Tuning a minibinder against a Fusobacterium HMA domain

The starting design is a helical minibinder of 94 residues that rests its fourth and fifth helices against the target, an HMA domain-containing protein from Fusobacterium. Nothing was measured: all structures and effects on binding are a model's predictions.

Target sequence: MKLNLKIDGMGCEHCVKSVREALEEIKGIKVLDVKIGSAEIEAENDSVLNEIREKLDDAGYDLVR

Starting design: SEVEREAEAFVKEAEKAKTIKEIIRVLRKFESNPYLRELIEVFYRLLEDASEEAYHREAKRMRDILKRYRLSYEVRRRLRKFMFKVWEVAKANQ

Predicted starting complex, target first:
Amino acid sequence: MKLNLKIDGMGCEHCVKSVREALEEIKGIKVLDVKIGSAEIEAENDSVLNEIREKLDDAGYDLVR
Amino acid sequence: SEVEREAEAFVKEAEKAKTIKEIIRVLRKFESNPYLRELIEVFYRLLEDASEEAYHREAKRMRDILKRYRLSYEVRRRLRKFMFKVWEVAKANQ
């Protein structure tokens, strides 16, 4: 399924790169696109959302949804 | 922890600030607090330099500070949100 993530704290293209790299570390998801303020991923279901939140937090960003 | 308590007191007031004058007022109120010194410096640097490069640099510095302080998720989230607001206000004021 495709998930659209709303992400706070992304102010520039350097932030886009950092978010993409953080999301790519998560097993079981495919990163489709990352833009300022958002990302689109593909996963089997939404059970991965907690791991996404934790990974983004560790990188300095907040999953809002 | 004492740093958690002080950071929470800061962010509670910081969230209310909307203008550059209000932001500076909050920063001045807390700038002598030894627990918050590194955090306050981040915000002052963003007020002086609102470039995208400065935001990226200060965001990395904020990440390192928040890891060392062992703050709760809620306080970390509120501090990051304030940092973004300071940057947006600083950009608009230039």

On the binder's helix 4, E52, Y55 and H56 cover the target's loop from G9 to C12 and the helical residues H14 and C15, while R63 and K67 reach target A59 and D58. On helix 5, Y73, R76, R77 and R80 face an acidic patch formed by target D57 and D62, and F84 and W87 lie on target G9 and G11. Each trial mutates the working design, meaning the best one so far.

In the computational model, does R to S at position 80 tighten or loosen the complex? It loosens it greatly, and the mutation is dropped. The arginine on helix 5 forms salt bridges with target D57 and D62 and rests on G60. Serine has neither the reach nor the charge for this, which may be why the variant cannot be placed reliably on the target.

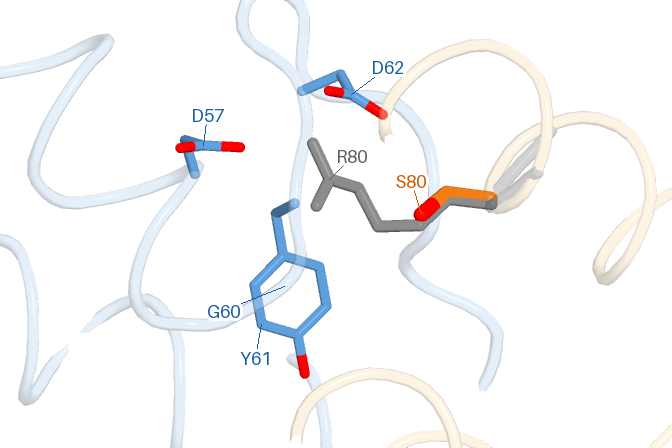
R to S at position 80, overlaid on the earlier pose near target D57, G60 and D62, with the old side chain gray, the new one orange and target residues blue. Here and below, any dashes link polar atoms that lie close in one sampled model; some don't hold up in repeat predictions, and the text doesn't count them.

Assuming the variant with M to R at position 83 were built, would it beat the working design at binding? Most likely yes, by a wide predicted margin, so R83 is kept. Methionine makes no lasting contact from this helix 5 site, whereas arginine donates a hydrogen bond to the backbone of target G60. Binder Y55 and H56 also gain contacts, suggesting that the new bond helps seat the neighbouring helix.

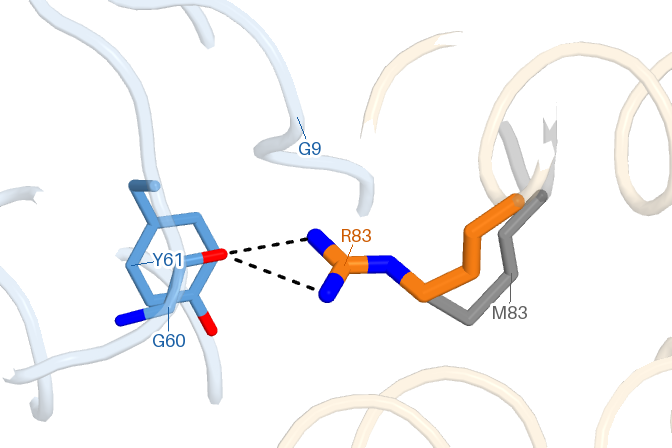
M to R at position 83, with target G9, G60 and Y61.

If the variant with A to V at position 59 were made, would it lose grip on the target? No, its grip is predicted to tighten, and V59 is carried forward. Alanine on helix 4 only grazes target Y61, while the larger valine packs against it, probably filling a hydrophobic gap. Binder Y73 gains a hydrogen bond to target D62, though binder R63 and K67 stop packing against target G60 and D58.

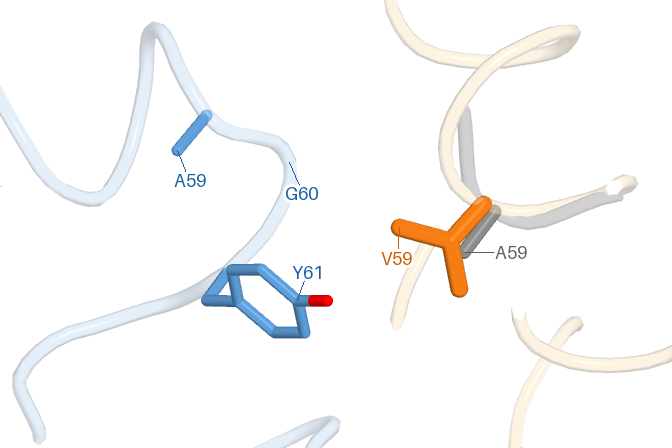
A to V at position 59, with target A59, G60 and Y61.

In terms of predicted binding, is F to L at position 84 an improvement or a regression? A regression, so F84 stays. Its ring lies on target G9, while leucine only brushes G9, M10 and G11. Binder Y55 also loses its packing on G9, although binder R80 picks up target Y61. Glycine leaves the backbone exposed, and a flat ring probably covers it better than a branched chain.

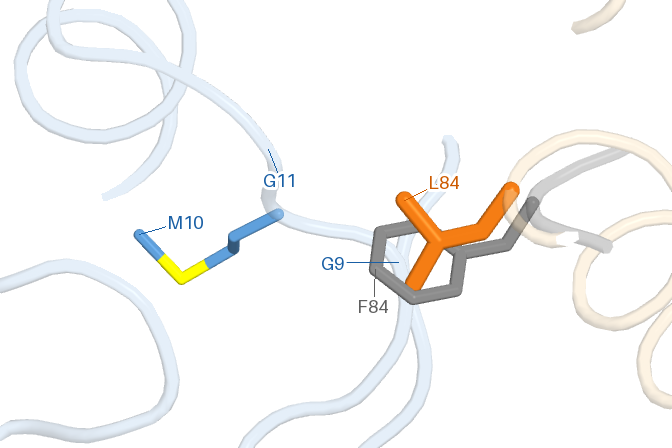
F to L at position 84, with target G9, M10 and G11.

Is E to D at position 52, together with K to S at position 81, expected to improve, impair or maintain binding? It likely maintains it, and neither is adopted. Aspartate touches target C12 as glutamate does, while serine gives up the lysine's salt bridge to target D8. That bridge seems to be worth little, though the pair could hide offsetting effects.

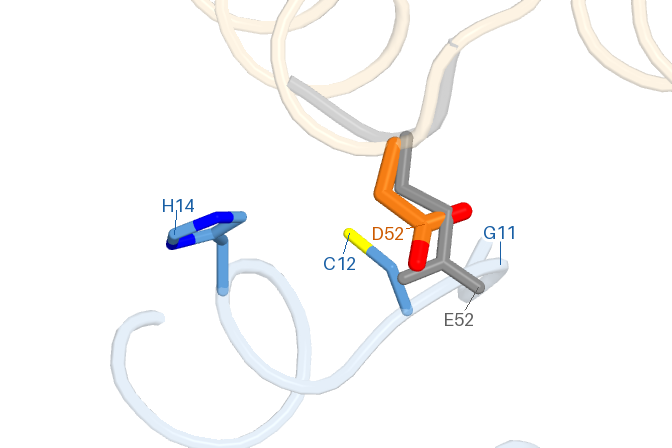
E to D at position 52, with target G11, C12 and H14.

In the model, does F to Y at position 84 tighten or loosen the complex? Neither; it holds about as well, and F84 remains. Both rings lie against target G9, so the aromatic face appears to be what counts, with the hydroxyl adding little.

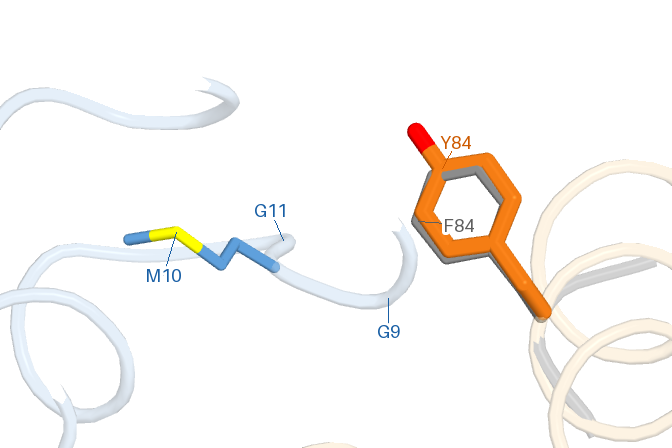
F to Y at position 84, with target G9, M10 and G11.

Would a variant built with F to L at position 10 and H to F at position 56 bind better than the working design? The prediction is yes, and both are kept. Position 10, on helix 1, has no stable target contact either way. At 56, phenylalanine spreads across target H14, C15 and S18, whereas histidine sits mainly on H14. This broader nonpolar packing is a plausible cause, but neither mutation is tested alone.

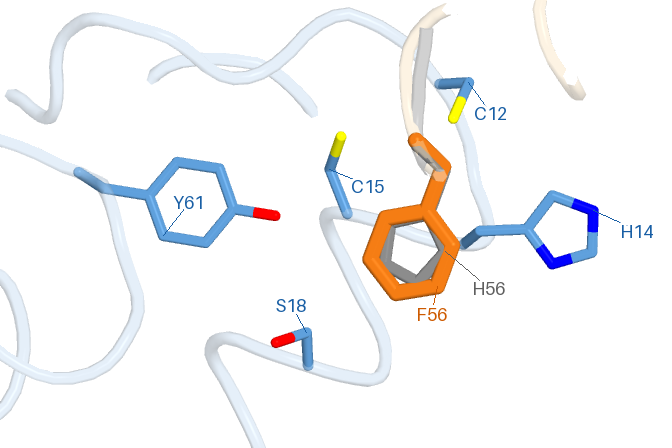
H to F at position 56, with target H14, C15 and S18.

With Y to R at position 73, would the binder lose grip? No, its modelled grip stays about the same, and Y73 is retained. The tyrosine on helix 5 touches target R53 and D57 and hydrogen bonds to D62. Arginine keeps only the R53 contact, while binder R80 gains one with target Y61. Extra positive charge near the acidic patch may offset the losses.

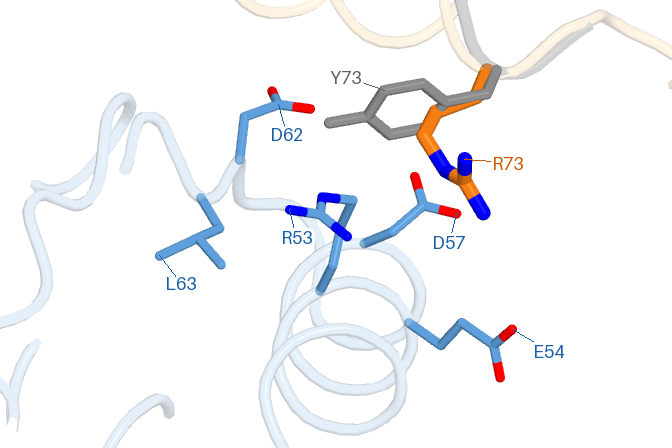
Y to R at position 73, with target R53, D57 and D62.

For computed binding, is R to E at position 77 with R to H at position 80 an improvement or a regression? A large regression, and both are discarded. Glutamate still touches target D62, but puts like charges together. Histidine stays against target D57 and G60 and hydrogen bonds to D62, yet the salt bridges are gone. Binder Y73 also loses its bond to D62. A poorer charge match probably explains the result, with each mutation's share unknown.

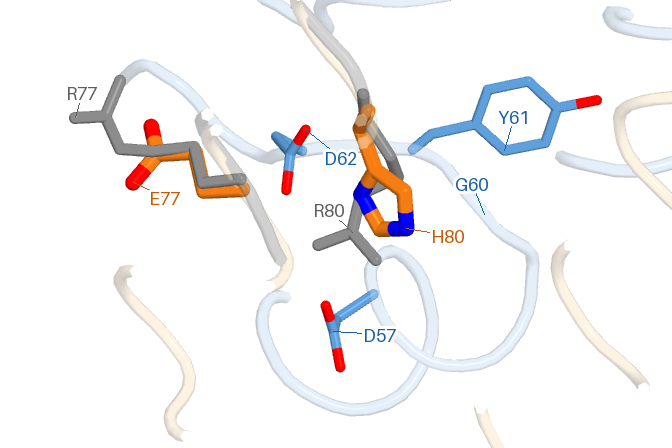
R to H at position 80 and R to E at position 77, with target D57, G60 and D62.

Should R to H at position 63 with R to N at position 76 improve, impair or maintain binding? It is predicted to impair it severely, so both arginines stay. Histidine on helix 4 trades contact with target A59 for a hydrogen bond to the backbone of D58. Asparagine on helix 5 loses the salt bridge to target D57, and binder Y73 lets go of target D62. The missing bridge is a likely contributor, though this trial cannot isolate it.

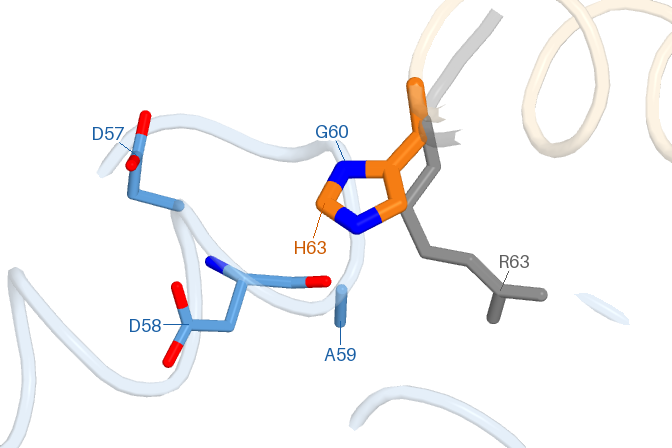
R to H at position 63, with target D57, D58 and A59.

Does E to F at position 52 tighten or loosen the modelled complex? Neither, and the working design stands. The ring rests on target C12 just as glutamate does, so its added hydrophobic surface apparently finds nothing more to hold.

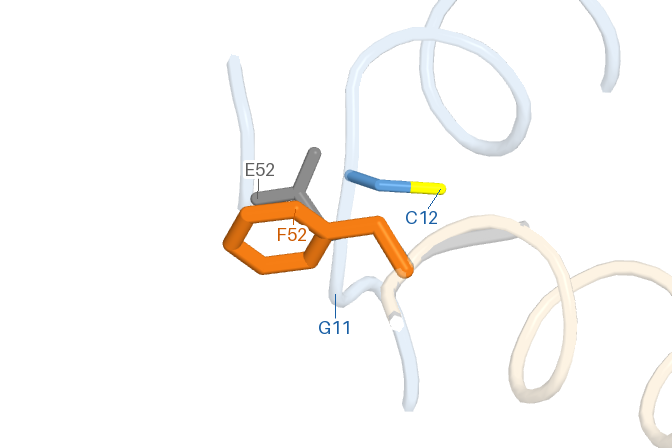
E to F at position 52, with target G11 and C12.

Assuming F to Y at position 84 were built into the working design, now carrying L10 and F56, would it bind better? Probably not; they are predicted to be even, and F84 stays. Tyrosine again takes over the contact with target G9, so the two rings look interchangeable in this background too.

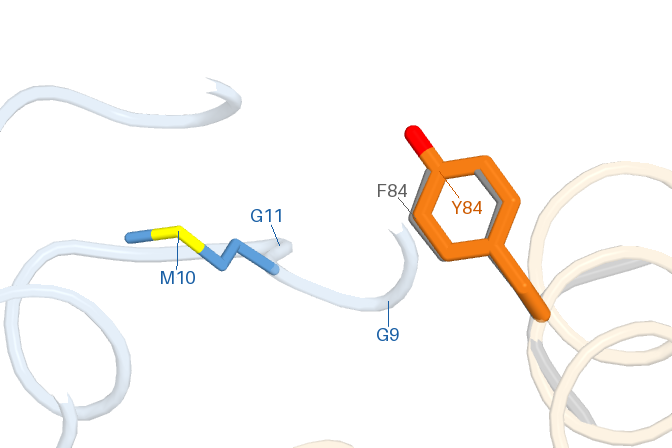
F to Y at position 84, beside target G9, M10 and G11.

If the variant with E to Q at position 52 were made, would it lose grip? No, its grip is expected to stay much the same, and the mutation is set aside. Glutamine preserves the shape and the contact with target C12 while removing the charge, which suggests that the charge matters little here.

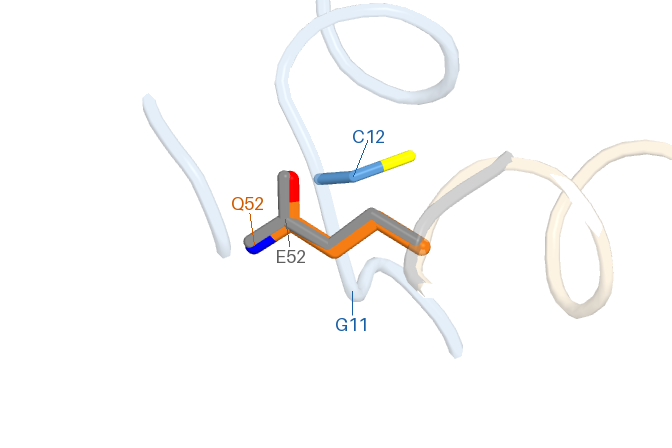
E to Q at position 52, with target G11 and C12.

Is E to L at position 52 with Y to W at position 55 an improvement or a regression in predicted binding? A steep regression, and neither is kept. The variant has no trustworthy placement, so its contacts cannot explain the result. In the working design, E52 touches target C12, while Y55 hydrogen bonds to the backbone of target G9 and nestles against G9, G11 and C15. Since position 52 tolerates other changes, suspicion falls on tryptophan, which is bulkier and lacks the hydroxyl, but this is unproven.

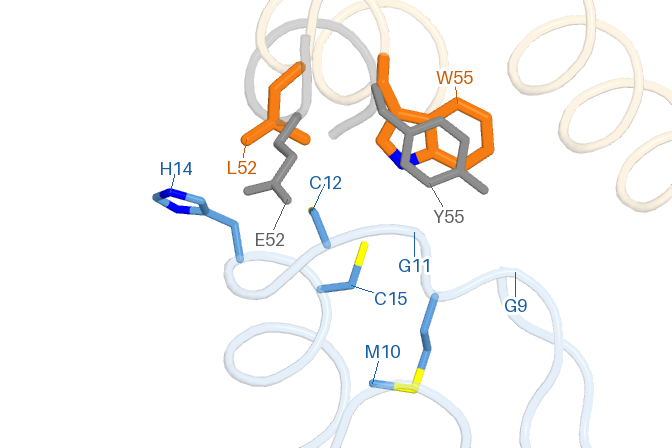
Y to W at position 55 and E to L at position 52, with target G9, G11, C12 and C15.

Would E to Y at position 52 with F to M at position 56 improve, impair or maintain binding? By the model's estimate it impairs it, and both are dropped. Tyrosine keeps the contact with target C12, while methionine reaches target H14 and C15 but no longer S18. A flexible chain may cover this helix less well than a ring, although the tyrosine could also contribute.

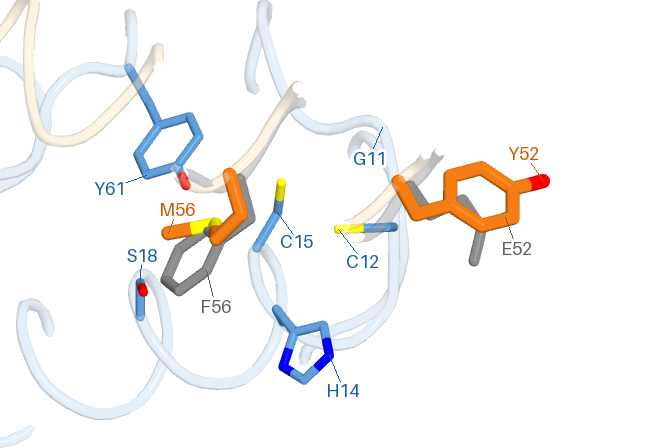
F to M at position 56 and E to Y at position 52, with target C12, H14, C15 and S18.

In the model, does W to Y at position 87 tighten or loosen the complex? Neither, so W87 remains. Tyrosine lies on target G11 as tryptophan does and adds a hydrogen bond to its backbone, perhaps making up for the smaller ring.

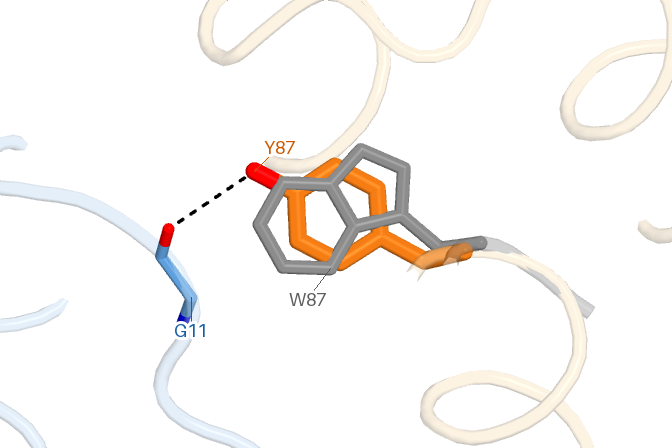
W to Y at position 87, with target G11.

The best design overall carries F to L at position 10, H to F at position 56, A to V at position 59 and M to R at position 83. It is predicted to bind far better than the starting design, with a confidently modelled interface.

Final design: SEVEREAEALVKEAEKAKTIKEIIRVLRKFESNPYLRELIEVFYRLLEDASEEAYFREVKRMRDILKRYRLSYEVRRRLRKFRFKVWEVAKANQ

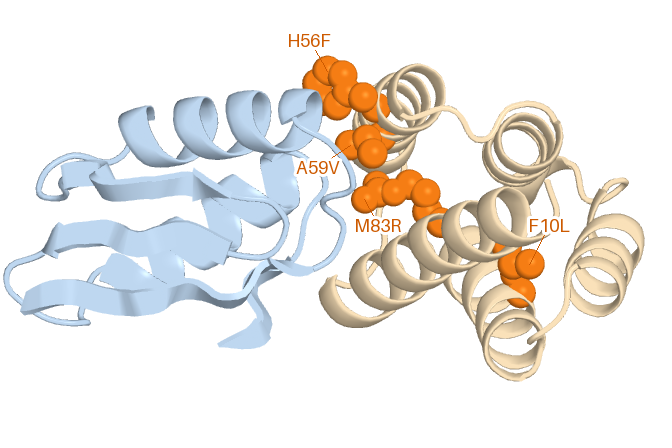
The final complex, with the target pale blue, the binder pale orange and side chains that differ from the start as orange spheres.

What does this target want from a binder? Around its acidic patch, the predictions favor long, positive side chains: binder R80 bridging target D57 and D62, binder R76 paired with D57, and binder R83 bonded to the backbone of target G60. They favor aromatic rings over the target's glycine loop and adjoining helix, with Y55, F56, either F or Y at 84, and either W or Y at 87. A compact hydrophobic residue, valine at binder position 59, suits target Y61. Binder position 52 accepts acidic, neutral or aromatic side chains, and 73 takes tyrosine or arginine.

The predictions argue against serine at 80 and leucine at 84. With less certainty, because those mutations come in pairs, they also discourage replacing the arginines at 63 and 76, putting an acid at 77, enlarging Y55 to tryptophan or removing the ring at 56.